# Side-chain changes in a minibinder against a DUF2004 protein

The starting design was an 82-residue, three-helix minibinder modelled against a DUF2004 domain-containing protein from Exiguobacterium.

Target sequence: MKKLGTFHNQQGNMIVSDPAFLEPDPEFNITIPVAPDSTWTVWYNEDDQPEINLVYLTIEDHADIAADDFDILEGFAVVDSSQLVVMNTANYGKREAIDWEIRNTLEFDDEIDPFYIAISDELMEEEIFLFPFGVAVQLMGDGHYKVRVRRDADQVTGILLVIGEHEDFEEDFE

Starting binder: MTLEEARAFLEEQLEYFRRRKEENAAQGGLNYREAITALQVVNGLRYVAKLREMERTGSTEEKRRNALRRYVANLIEKLESL

Binder helix 1 met the target loop where F108 sat among acidic residues. Helix 2 ran across target I112, Y116 and M124, while helix 3 reached target M140 and set basic side chains against E51 and D142. All structures here were predicted, and the binding outcomes were computed from them rather than measured. Each variant was built on, and compared with, the best design so far, called the template.

## A38V/N43R/K78R

In binder helix 2, A38 rested on target F108, and N43 touched target M124 and hydrogen-bonded to S120. In helix 3, K78 engaged target D142 and the D80 backbone. The variant was predicted to be a weaker binder than the template and was dropped. It could not be placed reliably, so crowding by the larger side chains was only a possible explanation.

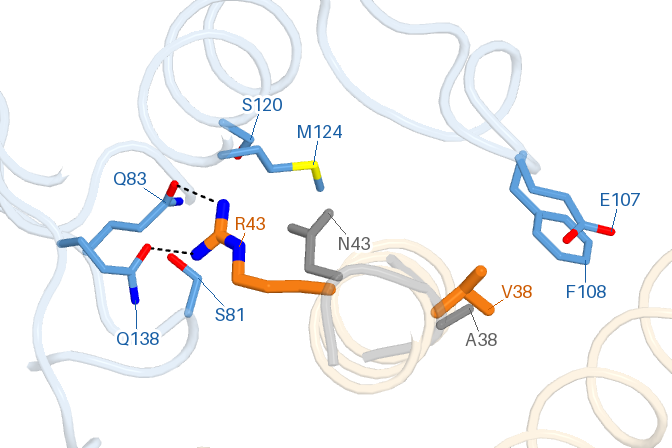
N43R and A38V near target F108, S120 and M124, with old side chains gray, new ones orange and target residues blue. Each close-up shows one of several predicted models, with close polar atoms joined by dashes; the text follows the consensus of the predictions, so the two can differ.

## I36V

Binder I36, in helix 2, lay against target A20, I112 and Y116. In the prediction, I36V left complex formation about unaffected, and the template stayed. Valine, one carbon smaller, still reached target A20 and Y116, suggesting that the I112 contact mattered little or was offset elsewhere.

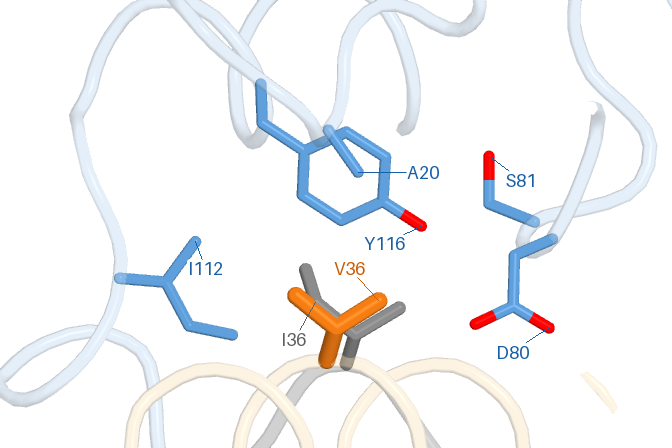
I36V beside target A20, I112 and Y116.

## N43Q

This change lengthened the binder amide that touched target M124 and hydrogen-bonded to S120. Given N43Q, the variant was expected to surpass the template in binding, and it became the new template. Glutamine kept the M124 contact and bonded to target Q138 instead, while binder R64 gained a salt bridge to target E127. The extra reach probably suited this partly polar site.

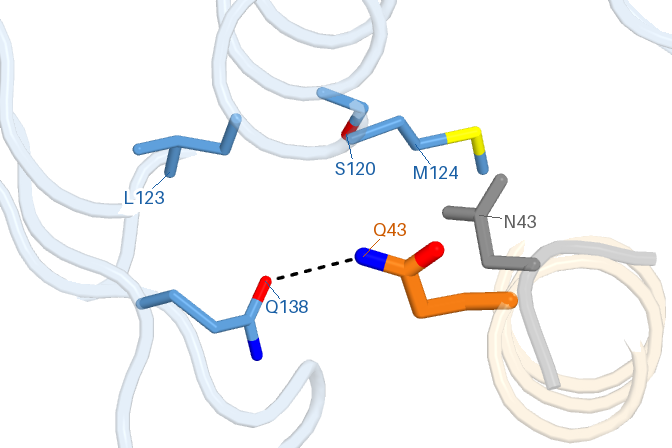
N43Q among target S120, M124 and Q138.

## R18E/Q40E/R46K

Binder R18, in helix 1, paired with target E107. In helix 2, Q40 hydrogen-bonded to target D142 and the D80 backbone, and R46 paired with target E125. The variant was modelled as a much weaker binder and was discarded. No dependable pose emerged, but glutamates facing acidic partners would plausibly be repelled.

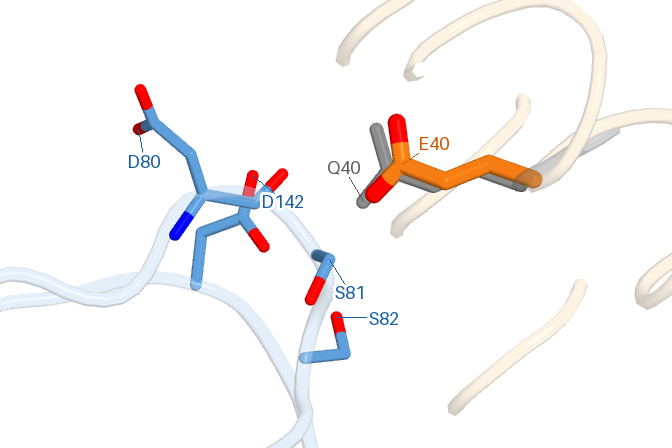
Q40E near target D80, S81 and D142.

## L39H

Binder L39, in helix 2, sat among the hydrophobic target residues L106, I112 and Y116. L39H was computed to favor complex formation and was carried forward. Histidine still touched target L106 and I112 and added a hydrogen bond to D109. A ring able both to pack and to bond probably suited a greasy patch with an acidic rim.

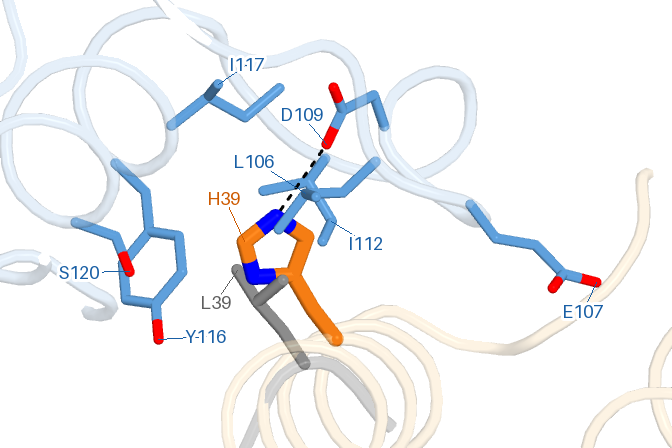
L39H among target L106, D109 and I112.

## G28H/G29H/K63T

The binder's loop glycines G28 and G29 only grazed target E111. K63, in helix 3, touched target P50 and bonded to the Q49 backbone. The variant was expected to fall short of the template in binding and was set aside. Neither histidine found a firm partner, and T63 bonded to the backbone of target P50. Losing loop flexibility or a positive charge may have been the cost.

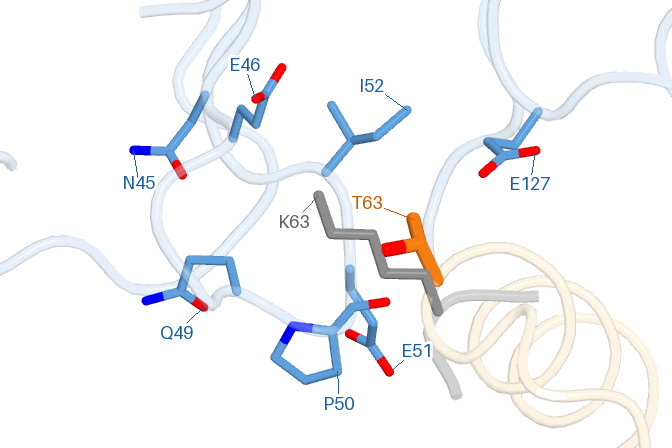
K63T near target Q49, P50 and E51.

## R33N/V42I/K63H

In binder helix 2, R33 formed a salt bridge with target D80, and V42 touched target L106 and F108. Binder K63 still met target Q49 and P50. This variant was a weaker binder in the prediction, so the template stood. I42 added contact with target E107, but N33 had no lasting partner and H63 kept only target P50. The lost polar interactions may have outweighed the added packing.

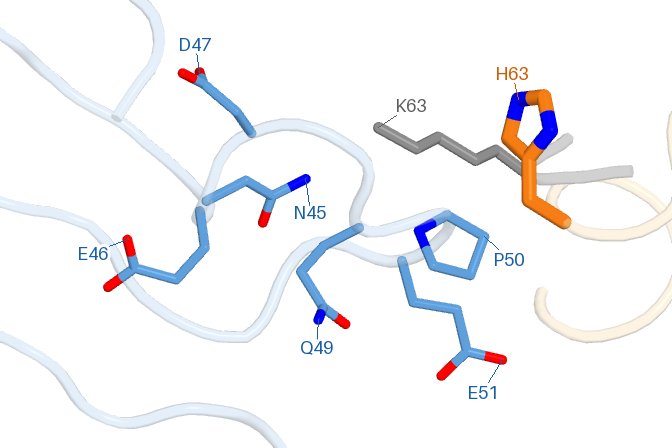
K63H beside target Q49 and P50.

## L30Y/H39R/K63Y

Binder loop residue L30 leaned on target F108, its backbone bonding to E111. Binder H39 bonded to target D109, and K63 to the target's Q49 backbone. Together the changes left predicted complex formation about the same and were not kept. R39 formed a salt bridge with target D109 and a hydrogen bond with S120, and Y63 lay on target P50 and E51. Y30, however, lost target F108, so gains and losses may have cancelled.

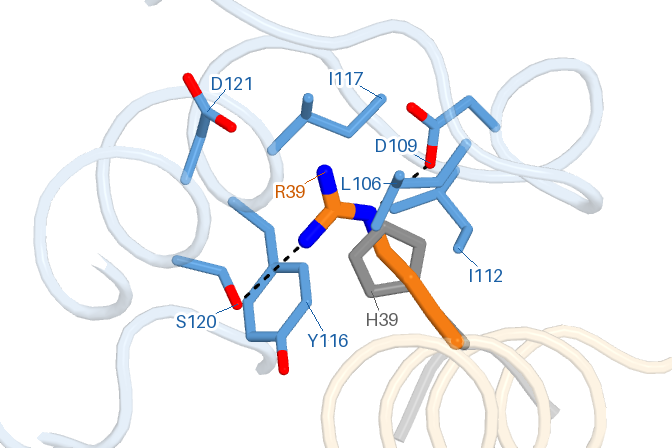
H39R among target D109, I112, I117 and S120.

## Y32R/R46K/Y47A

Along binder helix 2, Y32 touched target L22 and I112, R46 met target N104, L106 and M124, and Y47 also touched M124. The variant was expected to surpass the template in binding by a wide margin, and replaced it.

R32 lay against target F21, K46 formed a salt bridge with target D121, and A47 still reached M124. Binder I36 traded target I112 and Y116 for D80 and S81. Removing bulky rings may have let the helix settle differently, though no single change could be credited.

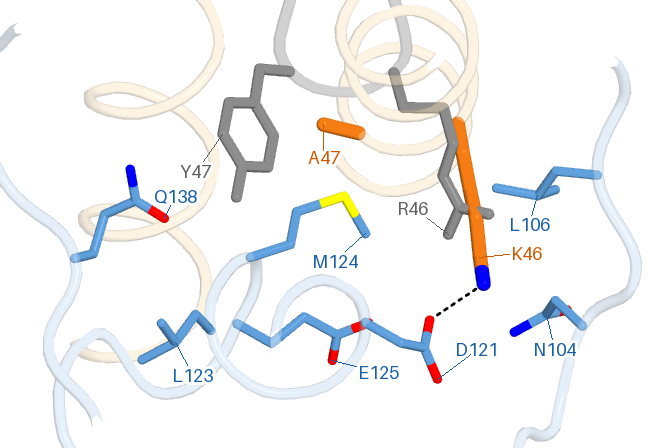
R46K and Y47A near target D121 and M124.

## L30W

Binder L30 still held the loop against target F108, with a backbone hydrogen bond to E111. The L30W variant was predicted to be a weaker binder, and leucine stayed. Tryptophan touched both target residues but lost the hydrogen bond, and binder I36 left target D80 and S81. The large ring may have disturbed the seating of the loop and adjoining helix.

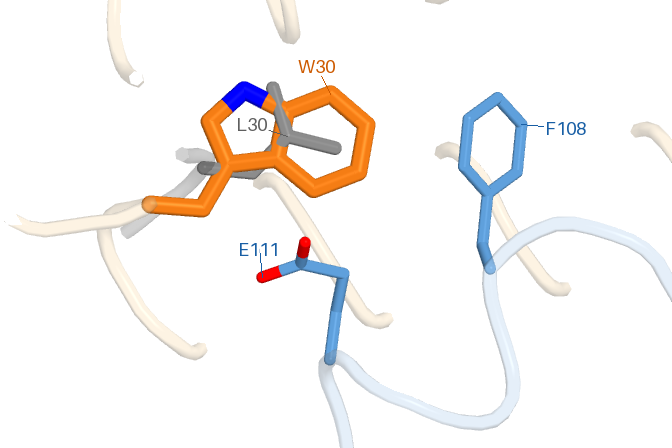
L30W beside target F108 and E111, with the old binder laid onto the new pose.

## I36N/H39L/Q40K

Binder I36 touched target A20, D80 and S81, H39 bonded to target D109, and Q40 bonded to the target's S81 backbone. These changes were computed to disfavor complex formation strongly and were dropped. With no trustworthy pose, the cause remained uncertain. Leucine could not keep the D109 bond, and asparagine and lysine may have fitted poorly around target A20 and S81.

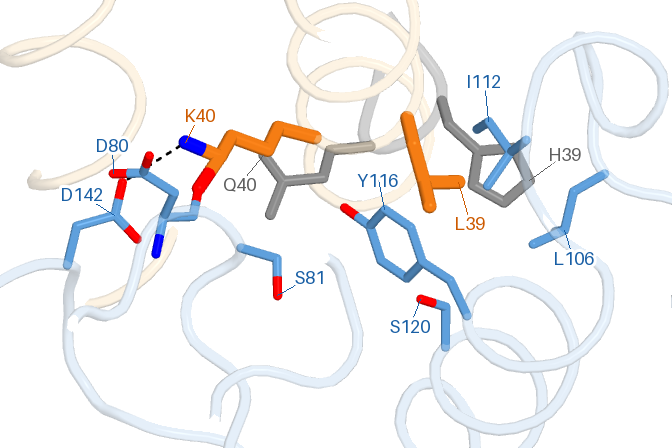
H39L and Q40K near target D80, S81 and I112.

## F17Y/T37I/N74R

Binder F17, in helix 1, brushed target F108, T37 in helix 2 had no regular partner, and N74 in helix 3 touched target M140. The variant was expected to outdo the template in binding and took its place.

Y17 and I37 remained peripheral. R74 kept target M140, bonded to the L139 backbone and formed salt bridges with E51 and E127. A long cation reaching these acids was a plausible explanation, although N74R was not tested alone.

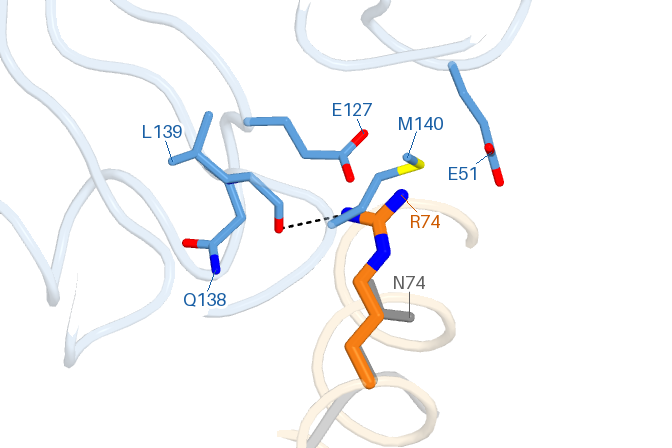
N74R among target E51, E127, L139 and M140.

## G28H/R32A/K78R

Binder G28 skimmed target E111, R32 rested on target F21, and K78 engaged target D80 and D142. The variant was modelled as a weaker binder and was not kept. R78 reproduced the lysine's contacts, while H28 and A32 made none consistently. Losing the arginine's packing and charge at position 32, or the loop glycine, could have been responsible.

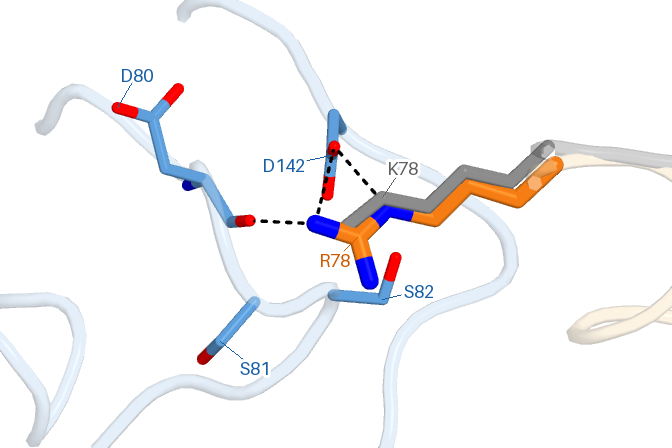
K78R beside target D80 and D142.

## Q40L

Binder Q40 hydrogen-bonded from helix 2 to the backbone of target S81. Q40L was predicted to disfavor complex formation sharply, so glutamine stayed. Leucine made only glancing contact with target S81, Y116 and S120, and binder R32 and H39 lost target F21 and F108, respectively. The amide probably helped position the helix in a way that a hydrocarbon could not.

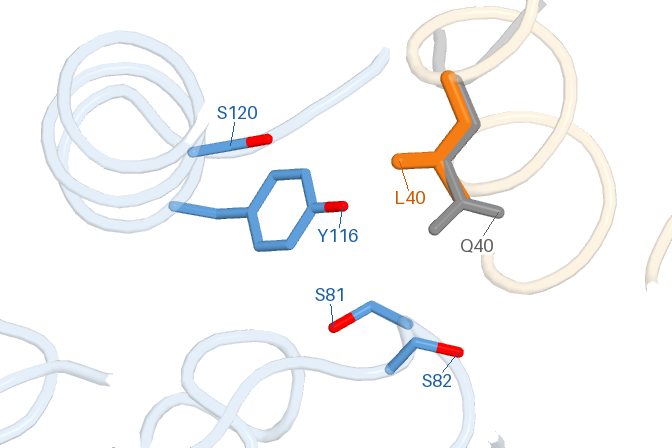
Q40L near target S81, Y116 and S120.

## H39Y/V42L/K46S

Binder H39 touched target F108 and I112 and bonded to D109. Binder V42 covered target L106 through F108, and K46 touched target N104 and L106. The variant was expected to roughly equal the template in binding, and the template was retained. Y39 met target I112 and I117 and bonded to D121, perhaps compensating as L42 lost target L106 and S46 nearly left the interface.

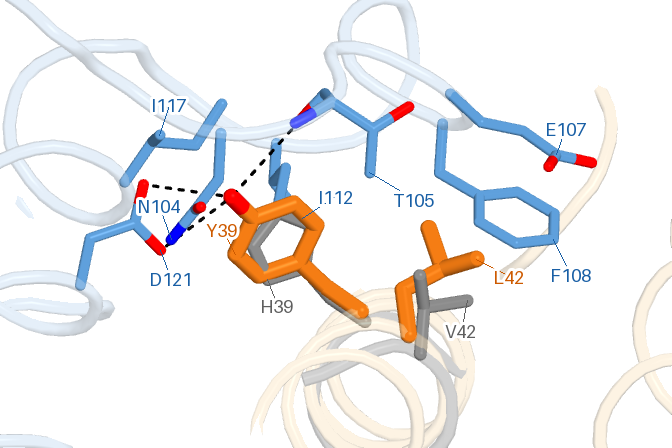
H39Y and V42L near target F108, I112, I117 and D121.

## K21N/Q43L/K78N

Binder K21, in helix 1, formed salt bridges with target D110 and E111, as K78 did with target D142. Binder Q43 bonded to the target's S120 backbone. The variant was a far weaker binder in the prediction and was discarded. N21 kept only target F108, L43 packed without a hydrogen bond, and N78 disengaged. Stripping polar anchors from all three helices probably explained the decline.

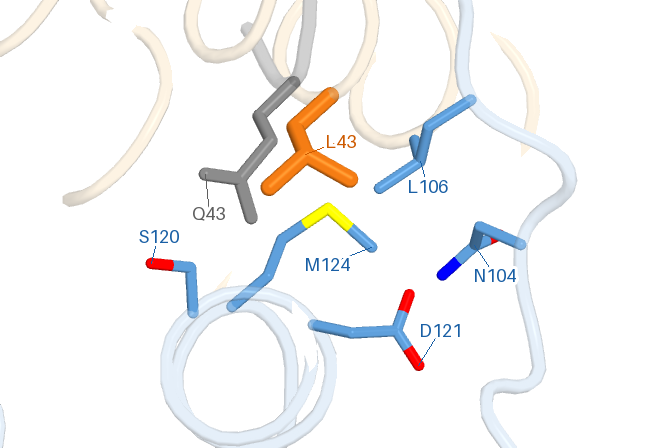
Q43L among target L106, S120 and M124.

## L30S

Binder L30 lay against target F108 and E111, its backbone bonding to the latter. L30S was computed to disfavor complex formation and was not adopted. Serine held no stable contact, and binder K21 lost its salt bridge to target D110. Since tryptophan had also fared worse, leucine's intermediate bulk seemed to fit this site well.

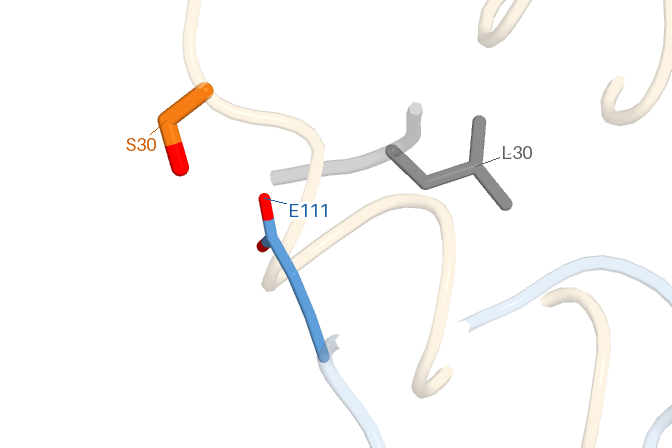
L30S near target E111, with the old binder laid onto the new pose.

## The final design

The best design carried F17Y/Y32R/T37I/L39H/N43Q/R46K/Y47A/N74R. It was predicted to bind far better than the starting design, with a confidently modelled interface.

Final binder: MTLEEARAFLEEQLEYYRRRKEENAAQGGLNRREAIIAHQVVQGLKAVAKLREMERTGSTEEKRRNALRRYVARLIEKLESL

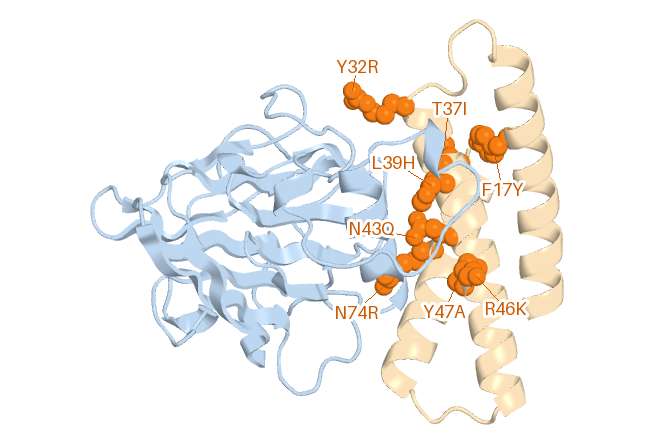
The whole final complex, with the target pale blue, the binder pale orange and side chains that differ from the start as orange spheres.

## What this target wanted from a binder

The predictions favored basic side chains facing the target's acids: binder R18 at target E107, K21 at D110 and E111, K50 and R64 at E125, R70 and R74 at E51 and E127, and K78 at D142. Binder L14, L30, A38 and V42 supplied nonpolar cover for target F108, with leucine preferred to serine or tryptophan at position 30.

Along binder helix 2, they favored packing combined with hydrogen bonding. Single changes supported glutamine at 40 and 43 and histidine at 39, where arginine and tyrosine were also tolerated in combinations. Position 36 accepted isoleucine or valine on the starting design, and R32, K46 and a small A47 were favored as a group.

The predictions argued most clearly against replacing binder Q40, since every variant that did so fared far worse, although only leucine was tested alone. Combined changes also cautioned against removing or reversing positive charges that faced target acids, and against putting histidines in place of the binder's loop glycines.